The target is a Halobacterial output domain-containing protein from Sphingomonadales, or possibly one domain of it. Its site is a helical surface of alanines and leucines, bordered by charged side chains and a loop.

Target sequence: MALEAEDIARIDALSRALKDSVEPASVAYALQRLVPDLTLRHCDASDVLEEPFRAVGGCDLHLLDTSGHCIRVTEDPAEATGILLAAKVPA

Starting minibinder, 63 residues: LSLETQEKIVLEIIDILEPYYRMYKRRADEEGDATAKRYAENLGIRLKEFQAELARIQALIAQ

Folding the sequences together gives this model.
Amino acid sequence: MALEAEDIARIDALSRALKDSVEPASVAYALQRLVPDLTLRHCDASDVLEEPFRAVGGCDLHLLDTSGHCIRVTEDPAEATGILLAAKVPA
Amino acid sequence: LSLETQEKIVLEIIDILEPYYRMYKRRADEEGDATAKRYAENLGIRLKEFQAELARIQALIAQ
């Protein structure tokens, strides 16, 4: 179940709506409502070296390919079966 | 994306924003939470923007 153009549009609209105006838990709940078919995972932003796919509500959003034995970060929406939501550590 | 799909997405976003706005507004009013006040003010602005976009899309569909 690749990430389709409609799903990207949902994520982009959510990014505009939330910016830095909500808590991280609110971002996760919103994503589960908008893209329920994608597996949602959490981490600390310091645990991910890749550039994020999007920024949503003060969190970094990465795409995951969960189809193999090992879960991996991908930049390709056609491979994406999950989302990794990385909360930023306060400076 | 079709106008109908754009309308659907905007409605979904409004559905998410309204309860978040109410929750943060309540914290701001009842607990004096300055962060929640700022969140509610910003979410109120975003909510109005998405409501205006919905009206614009609906008008285009009606043509």
């Amino acid at each position: 179940m690749a990430l389709e153009a409609e799903d990207i549009a949902r994520i982009d609209a959510l990014s505009r709506a939330l910016k830095d105006s909500v808590e991280p838990a609110s971002v996760a709940y919103a994503l589960q409502r908008l893209v329920p078919d994608l597996t949602l995972r959490h981490c600390d932003a310091s645990d991910v070296l890749e550039e994020p796919f999007r920024a949503v509500g003060g969190c970094d959003l990465h795409l995951l390919d969960t189809s193999g034995h090992c879960i991996r970060v991908t930049e390709d929406p056609a491979e994406a079966t999950g989302i990794l939501l990385a909360a930023k550590v306060p400076a | 994306l079709s106008l109908e799909t754009q309308e659907k997405i905007v409605l979904e976003i409004i559905d998410i924003l309204e309860p978040y706005y109410r929750m943060y507004k309540r914290r701001a009013d009842e607990e004096g939470d300055a962060t929640a006040k700022r969140y509610a003010e910003n979410l109120g602005i975003r909510l109005k923007e998405f409501q205006a976009e919905l009206a614009r899309i609906q008008a285009l569909i009606a043509q």

The binder's first helix supplies most of the interface, while its second meets target Ala13, Arg16, Ala17 and the loop around Ser21 and Val22. All structures and effects here come from computation, not experiment. Each step is compared with the reference, the best design so far.

What isoleucine in place of Leu17 does, basically, is leave predicted binding as it was. Both side chains rest on target Ala17 from the first helix, so the change in branching seems tolerated. Leucine stays.

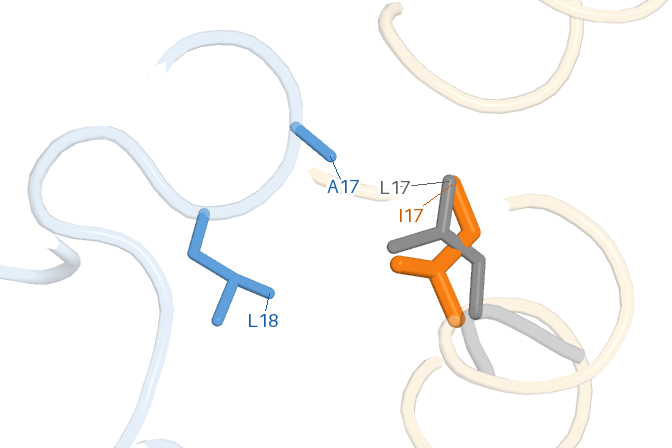
Isoleucine in place of Leu17, with the old side chain gray, the new one orange, and target Ala17 and Leu18 blue. Dashes in these pictures mark polar contacts in a single prediction; some don't hold up in repeat predictions, and the text doesn't count them.

The variant with glutamine in place of Ile16 is predicted to bind far worse. Ile16, midway along the first helix, lies against target Ala30, Arg33 and Leu34, whereas the variant finds no reliable placement. A polar amide probably suits this largely nonpolar patch poorly.

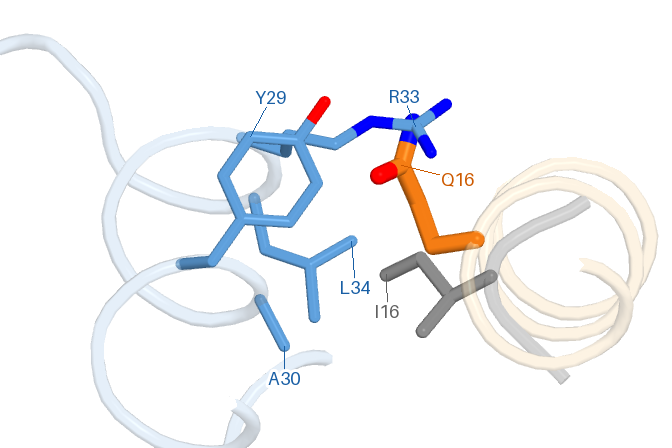
Glutamine in place of Ile16, overlaid on the earlier pose, with target Tyr29, Ala30, Arg33 and Leu34.

Entry for isoleucine in place of Arg27. Predicted verdict: equivalent binder. The first helix loses its salt bridge to target Glu23, and binder Tyr24 loses contacts with target Val22 and Glu23, while binder Ile13 gains target Leu34. The bridge appears dispensable, but the swap is not kept.

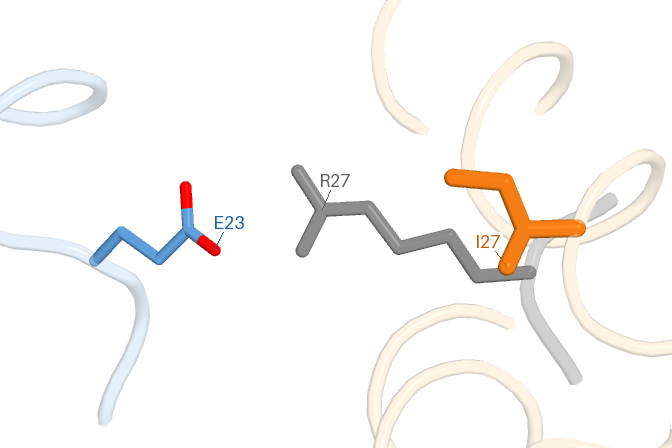
Isoleucine in place of Arg27, with target Glu23.

Introduced into the second helix, tryptophan in place of Phe50 gives a modelled affinity that is severely compromised. Both rings touch target Ala13, Arg16 and Ala17, so the contacts do not explain the drop. The larger indole may simply fit less comfortably.

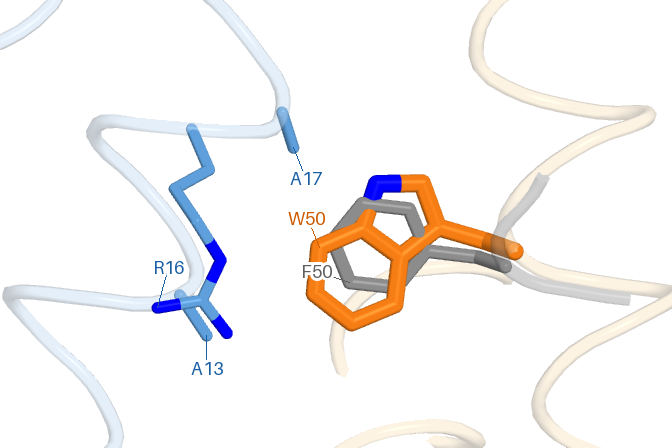
Tryptophan in place of Phe50, with target Ala13, Arg16 and Ala17.

What tryptophan in place of Ile9 does is sharply reduce predicted binding. Ile9, early in the first helix, leans on target Arg10. With tryptophan, no dependable binding arrangement emerges, which suggests too little room for the ring.

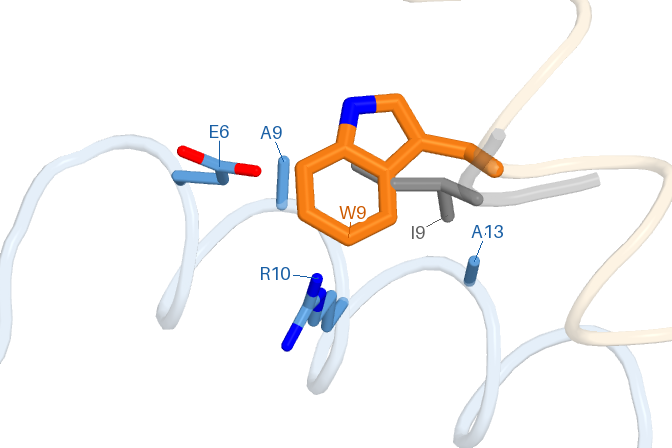
Tryptophan in place of Ile9, with target Glu6, Ala9, Arg10 and Ala13.

The variant with tryptophan in place of Ile16 is expected to bind far worse. Isoleucine's fit against target Ala30, Arg33 and Leu34 again gives way to an uncertain complex. Together with the glutamine result, this suggests that size and shape matter here as well as nonpolar character.

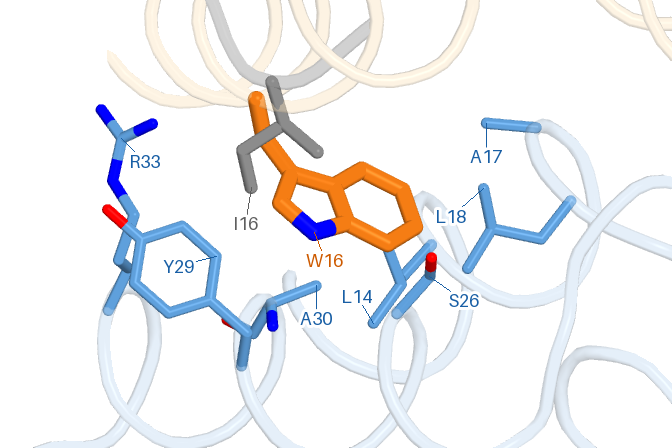
Tryptophan in place of Ile16, overlaid on the earlier pose, with target residues including Leu14, Tyr29, Ala30 and Arg33.

Entry for glutamine in place of Lys8 together with tryptophan in place of Ile9. Predicted verdict: greatly impaired binder. Lys8 forms a salt bridge with target Glu6, though it also sits near the like charge of target Arg10. The variant cannot be placed with confidence. Tryptophan alone already does that, so glutamine's own effect is unknown.

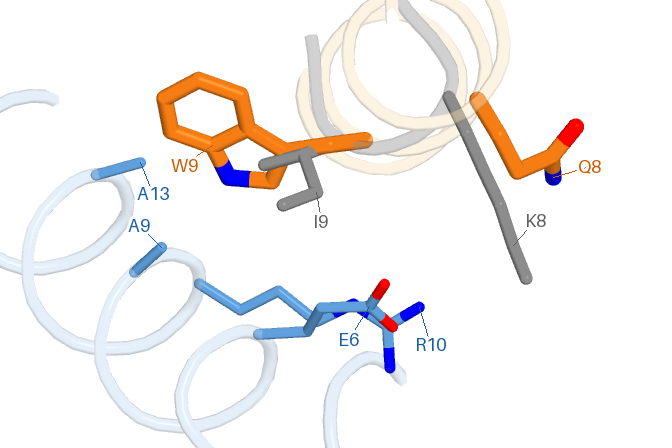
Glutamine in place of Lys8 and tryptophan in place of Ile9, with target Glu6, Ala9, Arg10 and Ala13.

Introduced together, asparagine in place of Leu1 and histidine in place of Pro19 give a computed affinity that is improved. The terminal leucine rests on target Glu6, whereas asparagine only grazes target Ala5, Glu6 and Ala9. Pro19 has no lasting contact, while histidine brushes target Tyr29 and Arg33. Binder Ile16 also gains target Leu14. Removing a proline may steady the first helix, but neither swap is tested alone. Both enter the reference.

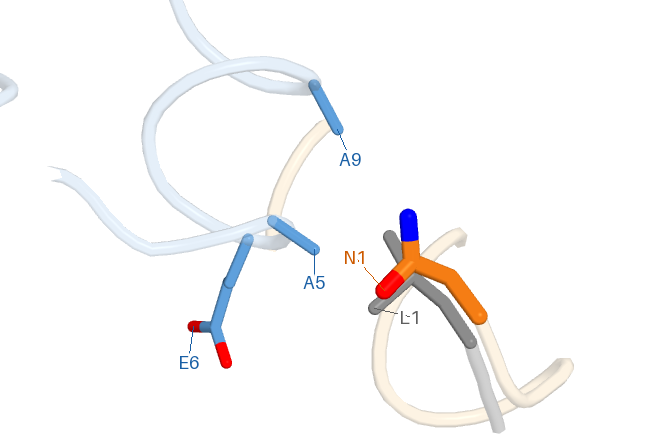
Asparagine in place of Leu1, with target Ala5, Glu6 and Ala9.

What tyrosine in place of Phe50 does is reduce predicted binding. In this reference, phenylalanine covers target Arg16 and Ala17. Tyrosine keeps Ala17 and hydrogen-bonds to the backbone of target Ala13 but loses Arg16, while binder Ile16 trades target Leu14 for Arg33. The new bond apparently does not repay the altered packing.

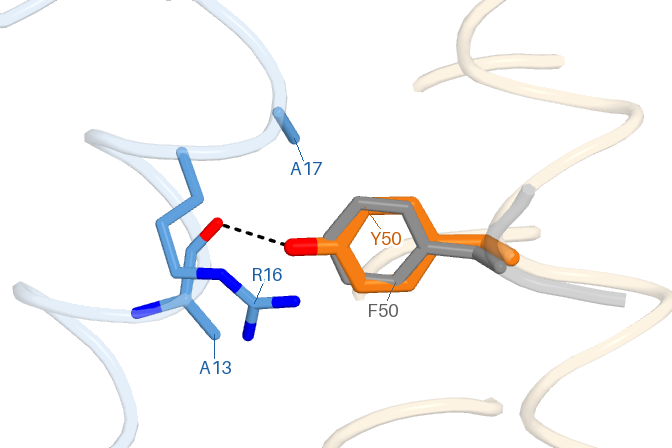
Tyrosine in place of Phe50, with target Ala13, Arg16 and Ala17.

The variant with alanine in place of Val10 is predicted to bind about equally. Neither residue at this first-helix position holds a contact with the target, which probably explains the indifference. Valine stays.

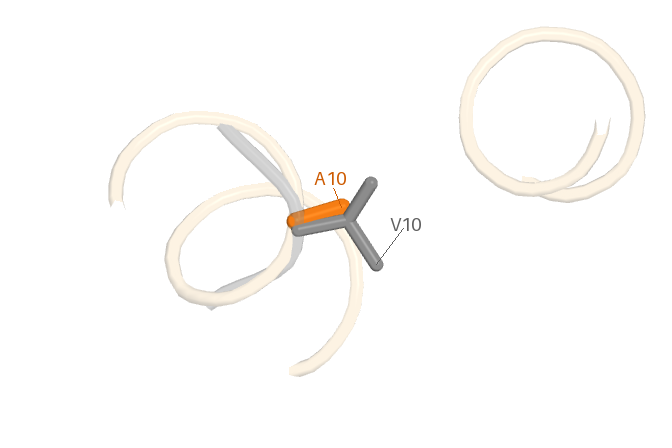
Alanine in place of Val10, with no target residue near enough to draw.

Entry for tryptophan in place of Ile9, now on the updated reference. Predicted verdict: greatly impaired binder. The ring keeps isoleucine's contacts with target Ala9 and Arg10 and adds packing and a hydrogen bond to target Glu6. However, binder Thr5 leaves Glu6, and the salt bridges from binder Lys8 to target Glu6 and binder Glu12 to target Arg10 disappear. The bulky ring seems to gain contacts at its neighbours' expense.

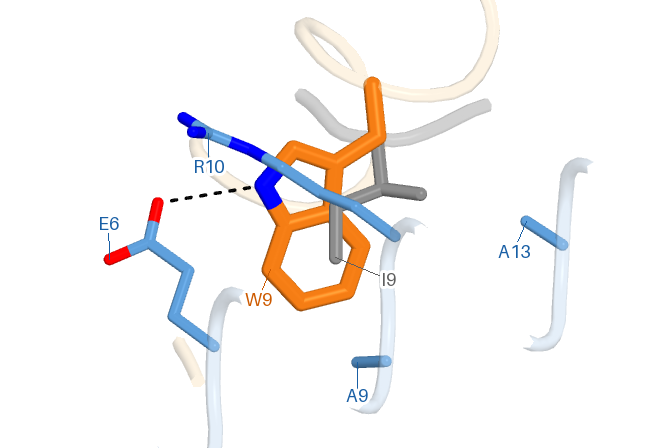
Tryptophan in place of Ile9, with target Glu6, Ala9, Arg10 and Ala13.

Introduced into the binder, glutamate in place of Phe50 gives a predicted affinity that is compromised. Packing against target Arg16 and Ala17 vanishes, and no steady salt bridge to that arginine replaces it. Binder Tyr24 also loses a hydrogen bond to target Glu23. Considering all the swaps here, a plain, medium-sized nonpolar ring seems to fit best.

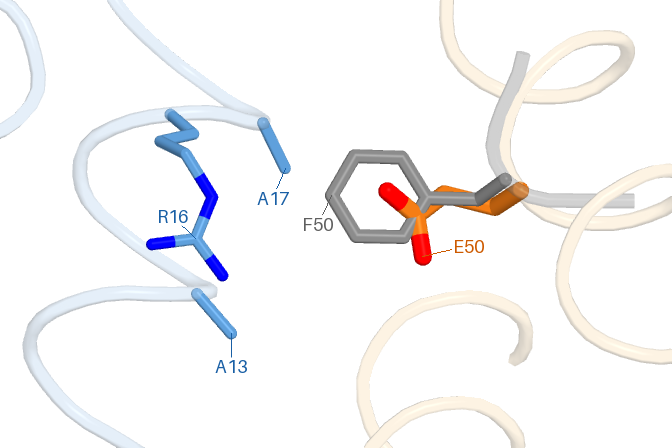
Glutamate in place of Phe50, with target Ala13, Arg16 and Ala17.

What arginine in place of Ile13 does is greatly reduce expected binding. From the first helix, isoleucine nestles against target Ala13 and Leu14, while the variant has no trustworthy placement. A long, charged side chain is probably hard to bury on this nonpolar surface.

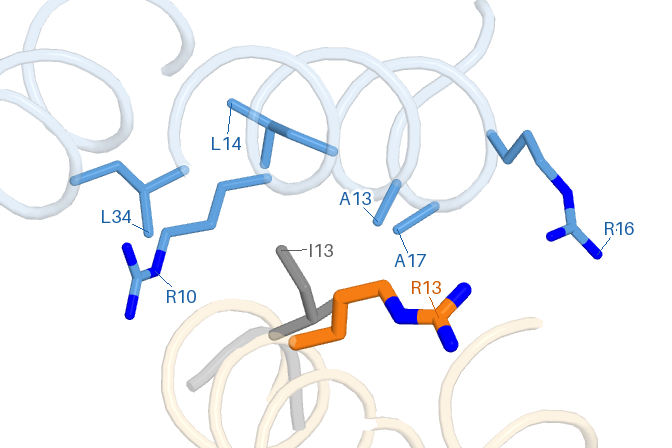
Arginine in place of Ile13, with target residues including Arg10, Ala13, Leu14 and Leu34.

The variant with phenylalanine in place of Tyr39 binds about equally, by prediction. Either ring reaches from the second helix to Ser21 and Val22 in the target loop, so the hydroxyl appears to add little. The reference is unchanged.

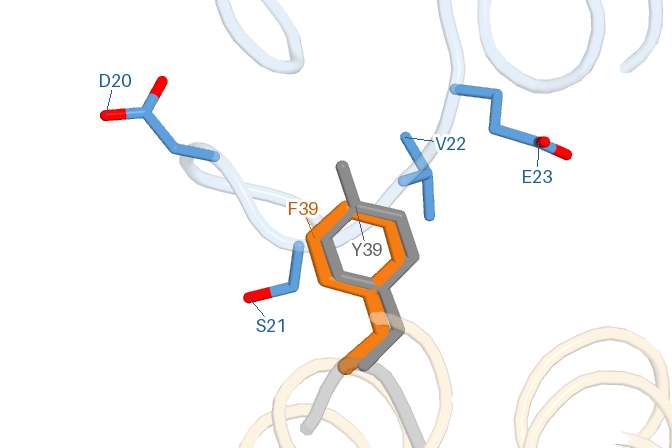
Phenylalanine in place of Tyr39, with target Asp20, Ser21, Val22 and Glu23.

Entry for arginine in place of Tyr39. Predicted verdict: improved binder. Arginine still touches target Val22 and now hydrogen-bonds to both the backbone and side chain of target Ser21. Binder Asn42 gains target Asp20 and binder Ile13 gains target Leu34, while binder Ile16 trades target Leu14 for Arg33 and binder Leu43 lets go of target Ser21 and Val22. A flexible hydrogen-bond donor plausibly suits the loop's oxygens better than either ring. Arg39 joins the reference.

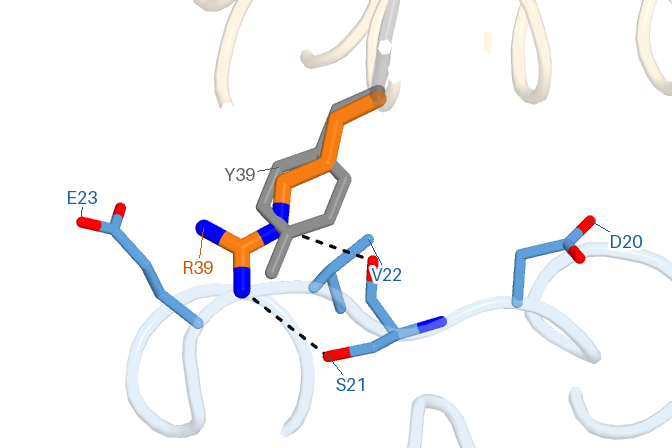
Arginine in place of Tyr39, with target Asp20, Ser21, Val22 and Glu23.

Introduced together, arginine in place of Tyr20 and phenylalanine in place of Leu43 give a modelled affinity that is conserved. On the first helix, arginine keeps tyrosine's packing with target Ser26 and Tyr29 and adds a hydrogen bond to Ser26. On the second, phenylalanine settles against target Leu18 and Val22, where leucine only skims target Ala17 and Leu18. Binder Arg39 gains a salt bridge to target Glu23 but loses its bond to the target Ser21 backbone, and binder Tyr24 loses loop contacts. Gains and losses may cancel, and neither swap is kept.

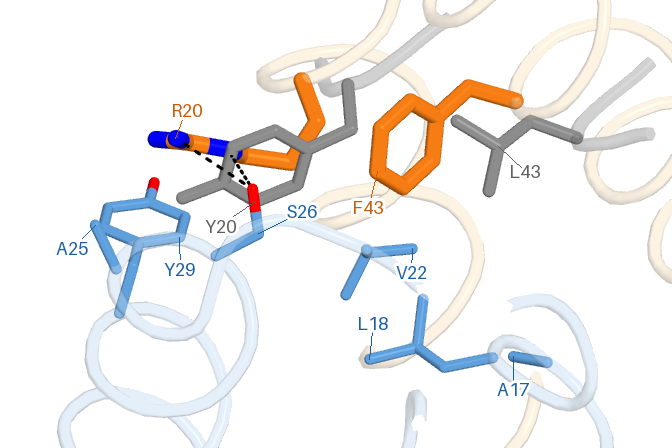
Arginine in place of Tyr20 and phenylalanine in place of Leu43, with target residues including Leu18, Val22, Ser26 and Tyr29.

What leucine in place of Tyr20 does, basically, is boost predicted binding. Leucine stays on target Ser26 and gives up target Tyr29. Nearby, binder Tyr24 gains packing against target Ser26 while losing a hydrogen bond to target Glu23. The smaller side chain may let Tyr24 sit closer, though the contacts alone do not settle this. Leu20 is carried forward.

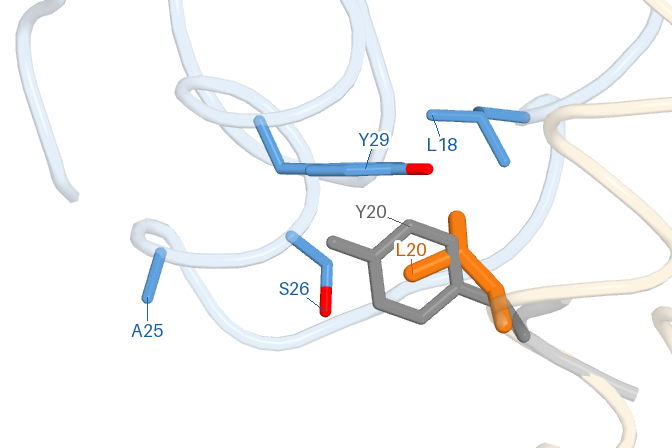
Leucine in place of Tyr20, with target Leu18, Ala25, Ser26 and Tyr29.

The variant with lysine in place of Ile13 is predicted to bind far worse. Isoleucine sits among target Ala13, Leu14 and Leu34. The variant adopts a different pose, with lysine touching target Cys43 and forming a salt bridge with target Asp44. As with arginine, the original nonpolar patch seems to reject a long, charged side chain.

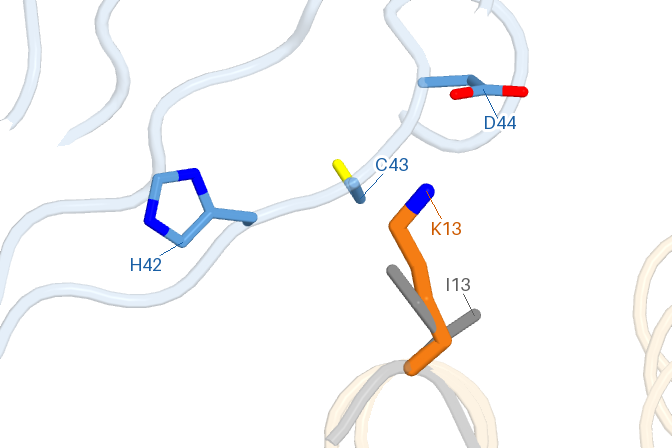
Lysine in place of Ile13, with the old binder overlaid on the new pose beside target His42, Cys43 and Asp44.

The best design overall carries Asn1, His19, Leu20 and Arg39. It is predicted to bind far better than the start, with a confidently modelled interface.

Final sequence: NSLETQEKIVLEIIDILEHLYRMYKRRADEEGDATAKRRAENLGIRLKEFQAELARIQALIAQ

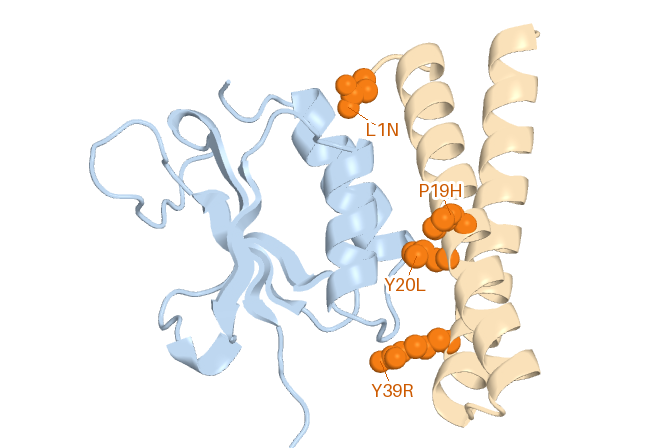
The final complex, with the target pale blue, the binder pale orange, and side chains that differ from the start as orange spheres.

The predictions favor a binder with a nonpolar centre of moderate bulk: Ile9 against target Ala9 and Arg10, Ile13 against target Ala13, Leu14 and Leu34, Ile16 against target Tyr29, Ala30, Arg33 and Leu34, and Phe50 over target Arg16 and Ala17. Around it, binder Lys8, Glu12 and Asp15 pair with target Glu6, Arg10 and Arg33, though no step isolates their worth.

Toward the target loop, the predictions favor arginine at binder position 39 for hydrogen bonding and leucine at position 20 beside binder Tyr24. Asn1 and His19 are supported only as a pair, and binder positions 10, 17 and 27 tolerate the swaps tried. The choices to avoid, as modelled, are tryptophan at 9, 16 or 50, a positive charge at 13, glutamine at 16, and tyrosine or glutamate at 50.